# Reading a minibinder interface, change by change

The target is a dinitrogenase iron-molybdenum cofactor biosynthesis domain-containing protein: MKITIPMNEQKLESGVCPSFGRAPYFLLYDTNTNESKWTANNAAESSGGAGIAAAQLLADSGANTLITPRCGENAEKVLNGANIKVYRSVDRTAKENIDALIEGKLQLLSEFHAGFHGHGG

The starting binder has 79 residues: SLRERLYDILERAFDVVDNAYLGKFKNAKSDEFRKKVIRFLGYVEYALKEPEVRDDPNVKKLFEDAKRELEEVLRKLNQ

Backbone model:
């Protein structure tokens, strides 16, 4: 499983960045090797459209899983089209979120949005 | 929670910007879309006053980016 996480800092002990498309970095974590790779999110510097550009970067990266607190509607369409599963992060470190995903404790973001969207405006 | 609402505001604000940027400015000149841009600009400005945003440099920068991007969208809608 190749997991990606939007990050403000390049440390597994740091929290998940609240913005997927404008995060300065992405973590790519391989659960088979336990190796971490850090990449700068060049899409974050774009004026407008960064969410879609970031989703395209992930689609091209070989990631199959995204952990994020939120994902915009347009980015979500790109990720779904690339068969990337999107899980809602918990307010913990990147490492804790990876462990929670492996343990089956994270919720698919689409399931969270469906409930929240029915209450939100 | 307050944190979850702040994160929702942030990502929805960016989604508004991305929709405008996708070449929708001409199609997005309806009063409804302009009002939505103004509404989220207000949400972002209010969020910047909250300690959880104001006192976290990384989160603060994201909200400042959202404010700047929404202001640019609004300028283009008024052209």
């Amino acid at each position: 499983m190749k997991i990606t996480i939007p990050m403000n800092e390049q440390k597994l002990e740091s929290g998940v960045c609240p913005s997927f498309g404008r995060a300065p970095y992405f973590l790519l974590y391989d659960t088979n090797t336990n190796e971490s790779k850090w990449t700068a999110n060049n899409a974050a510097e774009s004026s407008g459209g960064a969410g879609i550009a970031a989703a395209q970067l992930l689609a091209d990266s070989g990631a199959n899983t995204l952990i994020t607190p939120r994902c915009g509607e347009n980015a979500e369409k790109v990720l779904n089209g690339a068969n990337i599963k999107v899980y809602r992060s918990v307010d913990r470190t990147a490492k804790e979120n990876i462990d929670a995903l492996i343990e089956g404790k994270l919720q698919l973001l689409s399931e969270f949005h469906a409930g929240f969207h029915g209450h939100g405006g | 929670s307050l944190r979850e609402r702040l994160y929702d505001i942030l990502e929805r604000a960016f989604d508004v910007v991305d929709n405008a940027y996708l070449g929708k400015f001409k199609n997005a000149k309806s009063d409804e879309f302009r009002k939505k841009v103004i509404r989220f600009l207000g949400y972002v400005e209010y969020a910047l006053k909250e300690p959880e945003v104001r006192d976290d440099p990384n989160v603060k920068k994201l909200f400042e980016d959202a404010k700047r991007e929404l202001e640019e969208v609004l300028r283009k809608l008024n052209q």

The target site includes Pro18, Arg22 and Arg70, and a glycine-rich loop leading into a helix at Gly51 and Ile52. The binder meets it with helices 1 and 4. All structures and outcomes here are computed, so every verdict on binding is a prediction, not a measurement.

Each variant alters the parent sequence, meaning the best binder so far.

## 1. Positions 14 and 18

Q: What happens when we change phenylalanine 14 to aspartate and aspartate 18 to glutamate?

A: The variant ranks higher and becomes the parent sequence. Phe14 rests against target Ser19 and Arg22, whereas Asp14 forms a salt bridge with Arg22. Position 18 gives up its own bridge to that arginine, and the longer Glu18 hydrogen-bonds to target Asn74 and the backbone of Gly51 and Ile52. Acids generally suit the exposed amides at the start of a helix, but the pose also shifts, and neither change is tested alone.

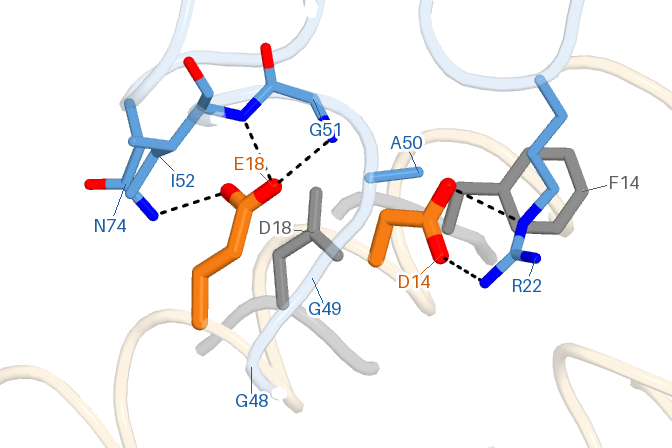
Phenylalanine 14 to aspartate and aspartate 18 to glutamate near target Arg22, Gly51 and Asn74, with old side chains gray, new ones orange and target residues blue. Here and below, any dashes link polar atoms that lie close in one sampled model; the description keeps to bonds found in a majority of the models.

## 2. Positions 18 and 28

Q: How about glutamate 18 to glutamine, with alanine 28 to proline?

A: The calculation strongly disfavors the pair, and no reliable placement emerges. Glutamine keeps the length of Glu18 but lacks its charge, which may matter beside the backbone of target Gly51 and Ile52. Binder Ala28 has no lasting target contact, though proline could distort its loop.

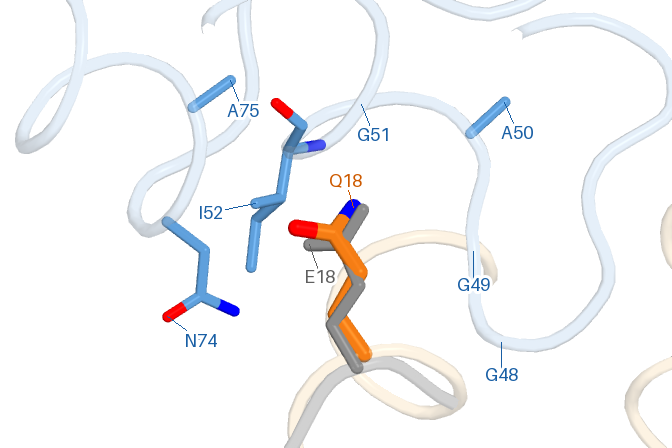
Glutamate 18 to glutamine beside target Gly51, Ile52 and Asn74.

## 3. Positions 15 and 22

Q: What follows from aspartate 15 to arginine and leucine 22 to valine?

A: This variant ranks far lower, and its pose is uncertain. Asp15 lies near the like-charged target Glu73, but it also hydrogen-bonds to the backbone of Glu73 and Asn74. Arginine probably cannot replace those bonds, and valine may fall short of target Ile52, which Leu22 touches.

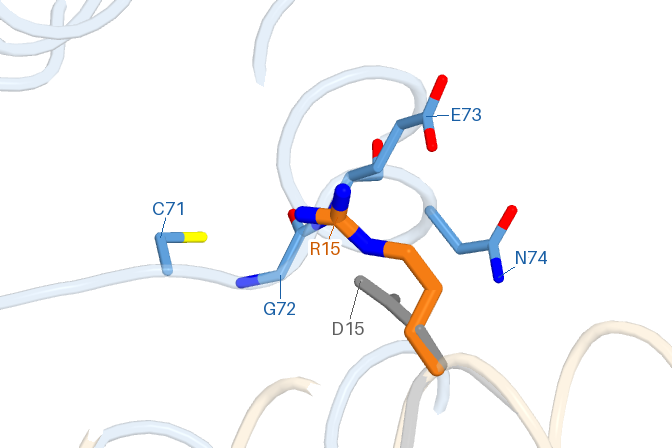
Aspartate 15 to arginine, overlaid on the parent pose near target Glu73 and Asn74.

## 4. Positions 7, 11 and 15

Q: Suppose we change tyrosine 7 to phenylalanine, glutamate 11 to phenylalanine and aspartate 15 to threonine?

A: The combination underperforms in silico. Position 7 keeps target Pro18 but loses Arg70. Phe11 still lies against target Arg70 and Cys71 and adds Gly72, while Thr15 loses the hold Asp15 has on the target backbone. Removing polar groups along this stretch is a plausible cost.

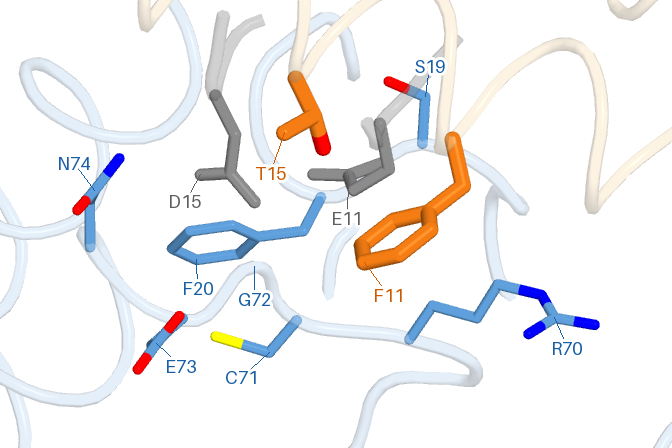
Glutamate 11 to phenylalanine and aspartate 15 to threonine along target Arg70 through Asn74.

## 5. Positions 7 and 35

Q: What do tyrosine 7 to glutamate and lysine 35 to glutamate do?

A: Together they are expected to help, and both are carried forward. Position 7 stays on target Pro18 and exchanges Arg70 for Pro69, while binder Arg3 gains contacts with target Val16, Pro18 and Asp91. An acid may suit the target arginines nearby. Position 35, in helix 2, makes no stable contact in either form.

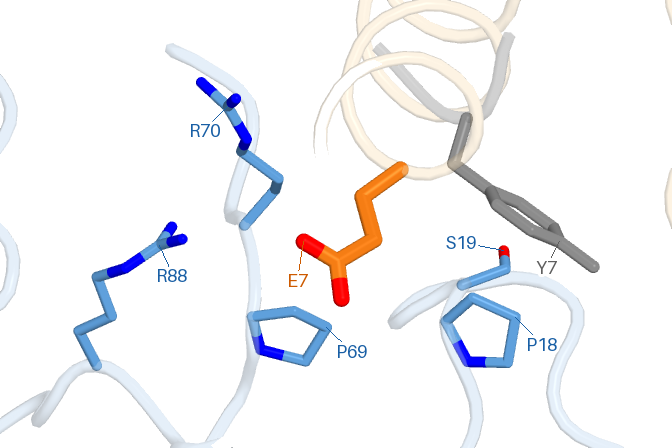
Tyrosine 7 to glutamate among target Pro18, Pro69, Arg70 and Arg88.

## 6. Positions 17 and 58

Q: Where do valine 17 to threonine and asparagine 58 to tryptophan leave us?

A: The variant ranks far below the parent sequence. Val17 covers target Gly48 and Gly49, but the more polar Thr17 keeps only Gly48. In helix 4, Trp58 retains target Asn8 and adds Glu9. Poorer loop packing or a bulky ring at a polar patch could be responsible.

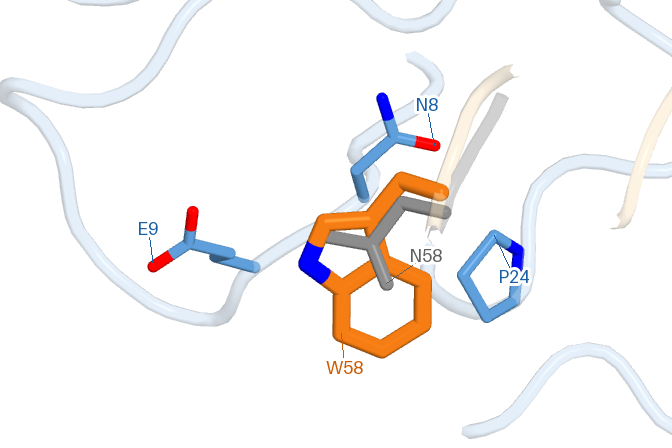
Asparagine 58 to tryptophan near target Asn8, Glu9 and Pro24.

## 7. Positions 5, 46 and 58

Q: And arginine 5 to glutamate, tyrosine 46 to lysine and asparagine 58 to histidine?

A: The ranking is about level, so the parent sequence stays. Positions 5 and 46 have no consistent target partner before or after. His58 touches target Glu9 as well as Asn8, with no evident net benefit.

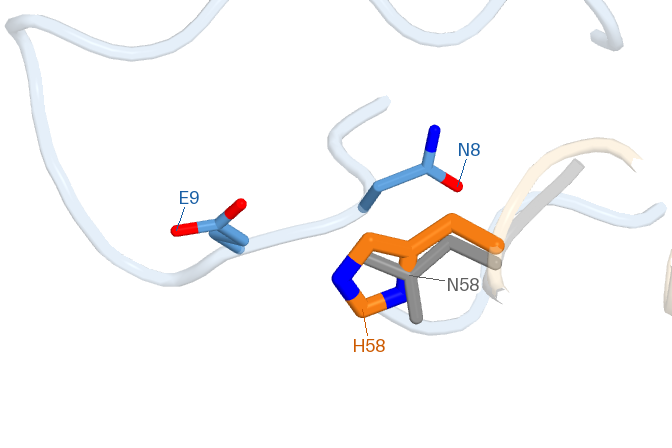
Asparagine 58 to histidine beside target Asn8 and Glu9.

## 8. Positions 3 and 40

Q: What should we expect from arginine 3 to tyrosine and phenylalanine 40 to tyrosine?

A: They are expected to hurt considerably. Arg3 pairs with target Asp91, rests on Pro18 and hydrogen-bonds to the Val16 backbone; Tyr3 maintains none of this. That loss is the likelier cause, although position 40, off the interface, could affect the binder's fold.

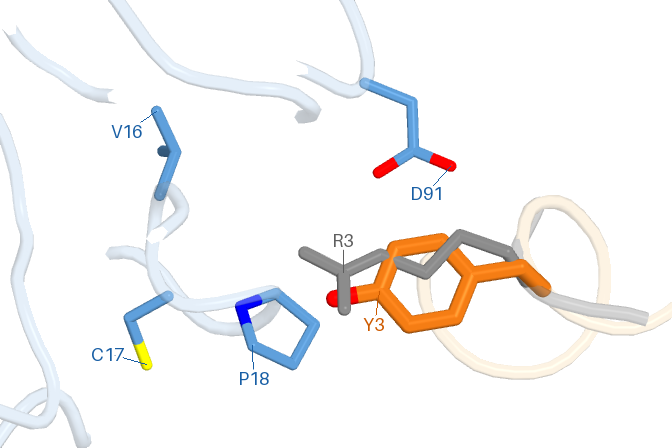
Arginine 3 to tyrosine near target Val16, Pro18 and Asp91.

## 9. Positions 39 and 58

Q: How does the binder fare with arginine 39 to histidine and asparagine 58 to serine?

A: It ranks lower. Ser58 touches target Asn8 as Asn58 does, position 39 has no regular target partner either way, and binder Glu7 even gains a salt bridge to target Arg70. The contacts do not explain this result.

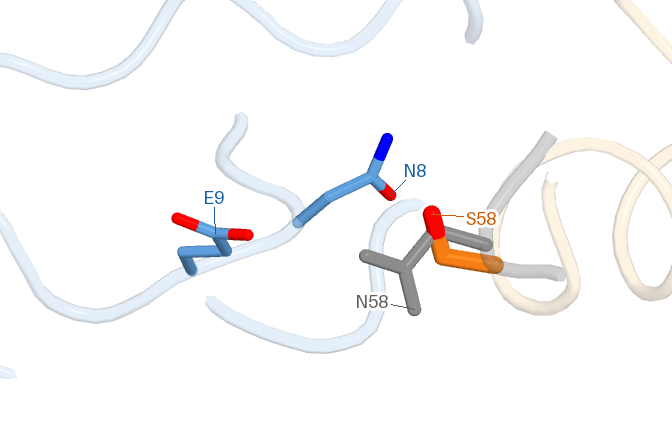
Asparagine 58 to serine beside target Asn8 and Glu9.

## 10. Positions 28, 58 and 65

Q: What about alanine 28 to isoleucine, asparagine 58 to histidine and aspartate 65 to isoleucine?

A: This set outperforms the parent sequence in silico and replaces it. Asp65 only grazes target Arg22, whereas Ile65 settles against Arg22 and Glu45, perhaps along their hydrocarbon stems. His58 adds a hydrogen bond to target Glu9, and position 28 remains off the interface. Binder Asp14 also gains hydrogen bonds to the backbone of target Ala50 and Gly51. No single change can claim the credit.

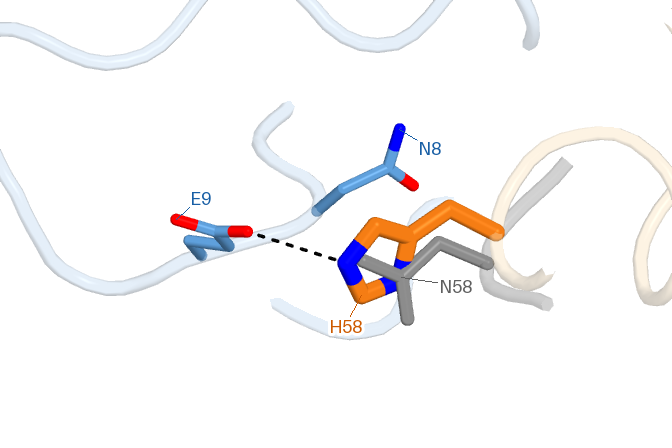
Asparagine 58 to histidine with target Asn8 and Glu9.

## 11. Positions 14 and 21

Q: What comes of aspartate 14 to phenylalanine and tyrosine 21 to glutamate?

A: The pair is heavily disfavored by the calculation. Phe14 touches target Arg22, but its ring offers neither the salt bridge nor the bonds to Ala50 and Gly51. Tyr21 lies on target Gly48, which Glu21 merely brushes. Both changes appear to loosen the grip on the glycine-rich loop.

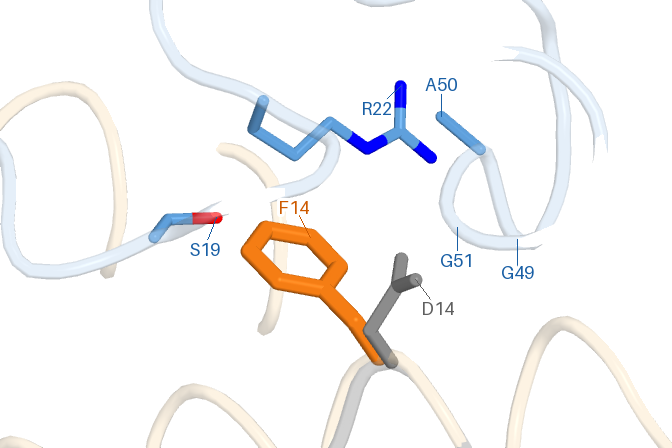
Aspartate 14 to phenylalanine near target Arg22, Ala50 and Gly51.

## 12. Positions 10 and 69

Q: Suppose we change leucine 10 to phenylalanine and glutamate 69 to tyrosine?

A: The variant ranks much lower and cannot be placed with confidence. In the parent sequence, Leu10 meets target Pro18, while Glu69 pairs with target Arg22 and hydrogen-bonds to the backbone of Gly48 and Gly49. Lost charge or crowding by either ring may be the problem.

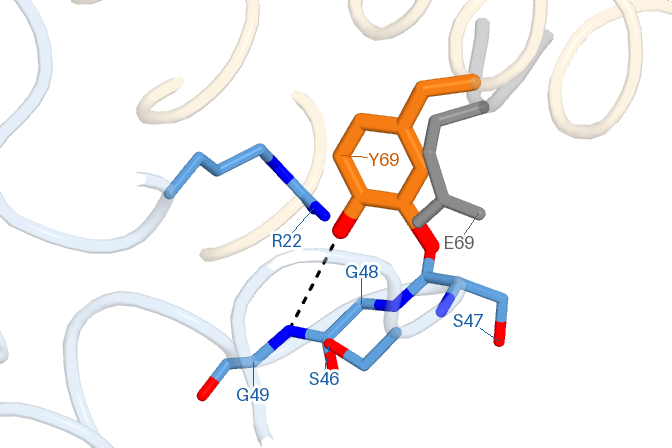
Glutamate 69 to tyrosine near target Arg22, Gly48 and Gly49.

## 13. Positions 7 and 14

Q: How do glutamate 7 to tyrosine and aspartate 14 to phenylalanine play out?

A: Restoring these starting residues is expected to hurt greatly. Glu7 by now forms salt bridges with target Arg70 and Arg88, while Tyr7 keeps only the Pro18 contact. Phe14 again does no more than lean on target Arg22. These arginines seem to prefer acids to rings.

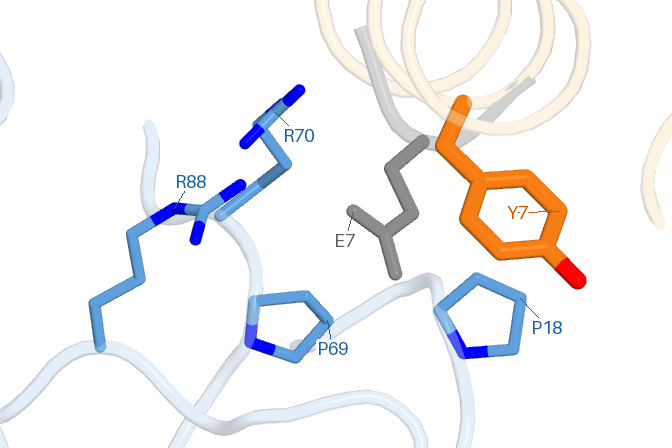
Glutamate 7 to tyrosine among target Pro18, Arg70 and Arg88.

## 14. Positions 14 and 18

Q: What if aspartate 14 to phenylalanine comes with glutamate 18 to aspartate?

A: The variant underperforms badly in silico. Asp18 takes over the salt bridge to target Arg22 and bonds to the Gly49 and Gly51 backbone, but lets go of Ile52 and Asn74. Phe14 rests on target Ser19 and Arg22. A short acid apparently cannot cover the ground that Asp14 and Glu18 share.

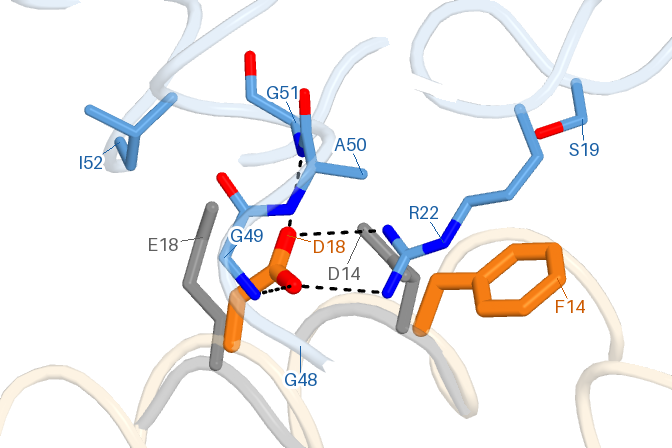
Aspartate 14 to phenylalanine and glutamate 18 to aspartate near target Arg22 and Gly48 through Ile52.

## 15. Positions 36 and 65

Q: What is the effect of lysine 36 to glutamate and isoleucine 65 to aspartate?

A: The calculation disfavors them. Position 36 loses a faint contact with target Gly120 and Gly121. Asp65 leaves target Glu45 and scarcely reaches Arg22, and binder Asp14 loses its bonds to target Ala50 and Gly51. This mirrors variant 10 and suggests that Ile65 helps seat Asp14.

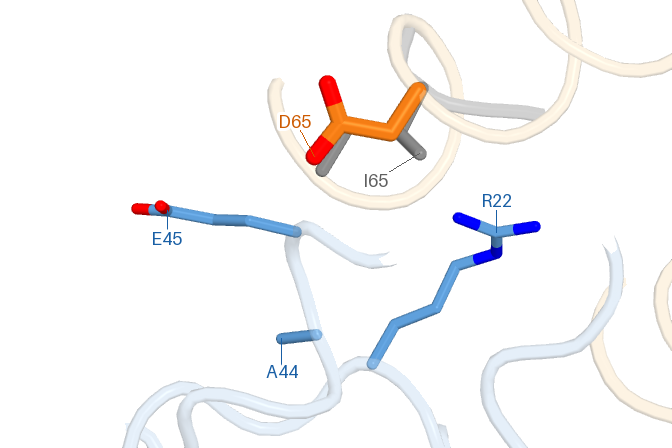
Isoleucine 65 to aspartate beside target Arg22, Ala44 and Glu45.

## 16. Positions 11, 15 and 18

Q: How about glutamate 11 to glutamine, aspartate 15 to tyrosine and glutamate 18 to threonine?

A: This variant ranks far lower, with no dependable pose. In the parent sequence, Glu11 bonds to the target Gly72 backbone and Glu18 to target Gly51, Ile52 and Asn74, while Asp15 only skims the surface. Losing the glutamates may matter most, though the bulk of Tyr15 could contribute.

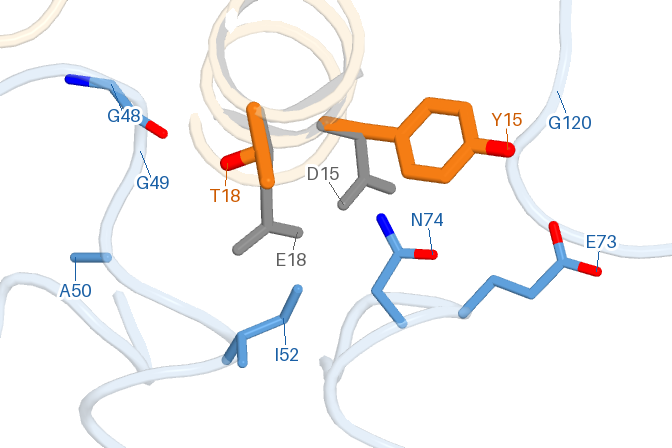
Glutamate 18 to threonine and aspartate 15 to tyrosine, overlaid on the parent pose near target Ile52, Glu73 and Asn74.

## What this target wants

The best design is variant 10, which includes the changes from variants 1 and 5: SLRERLEDILERADDVVENAYLGKFKNIKSDEFREKVIRFLGYVEYALKEPEVRDDPHVKKLFEIAKRELEEVLRKLNQ

It ranks far higher than the start, and its interface is predicted with confidence.

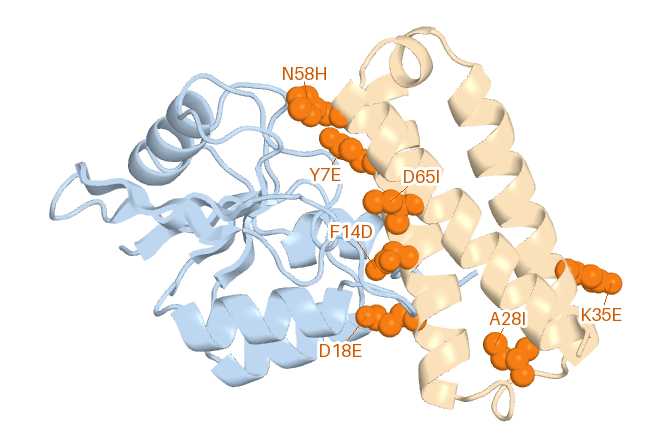
The final complex, with the target pale blue, the binder pale orange and side chains that differ from the start as orange spheres.

The predictions favor a binder that presents acids to the target's arginines and exposed backbone. Binder Asp14 and Glu69 engage target Arg22 and the glycine-rich loop, and the longer reach of Glu18 compared with aspartate suits target Ile52 and Asn74. Binder Glu7 faces target Arg70 and Arg88, and Glu11 meets target Gly72. Position 3 calls for the opposite charge, an arginine against target Asp91.

Around these, the favored design uses aliphatic side chains at binder positions 10, 17, 22, 62 and 65, with Tyr21 lying on target Gly48. Histidine is acceptable at position 58.

The predictions argue against replacing the interface acids with rings or neutral residues, removing Arg3, or putting an acid at position 21 or 65. Because every variant combines changes, each of these preferences remains an inference.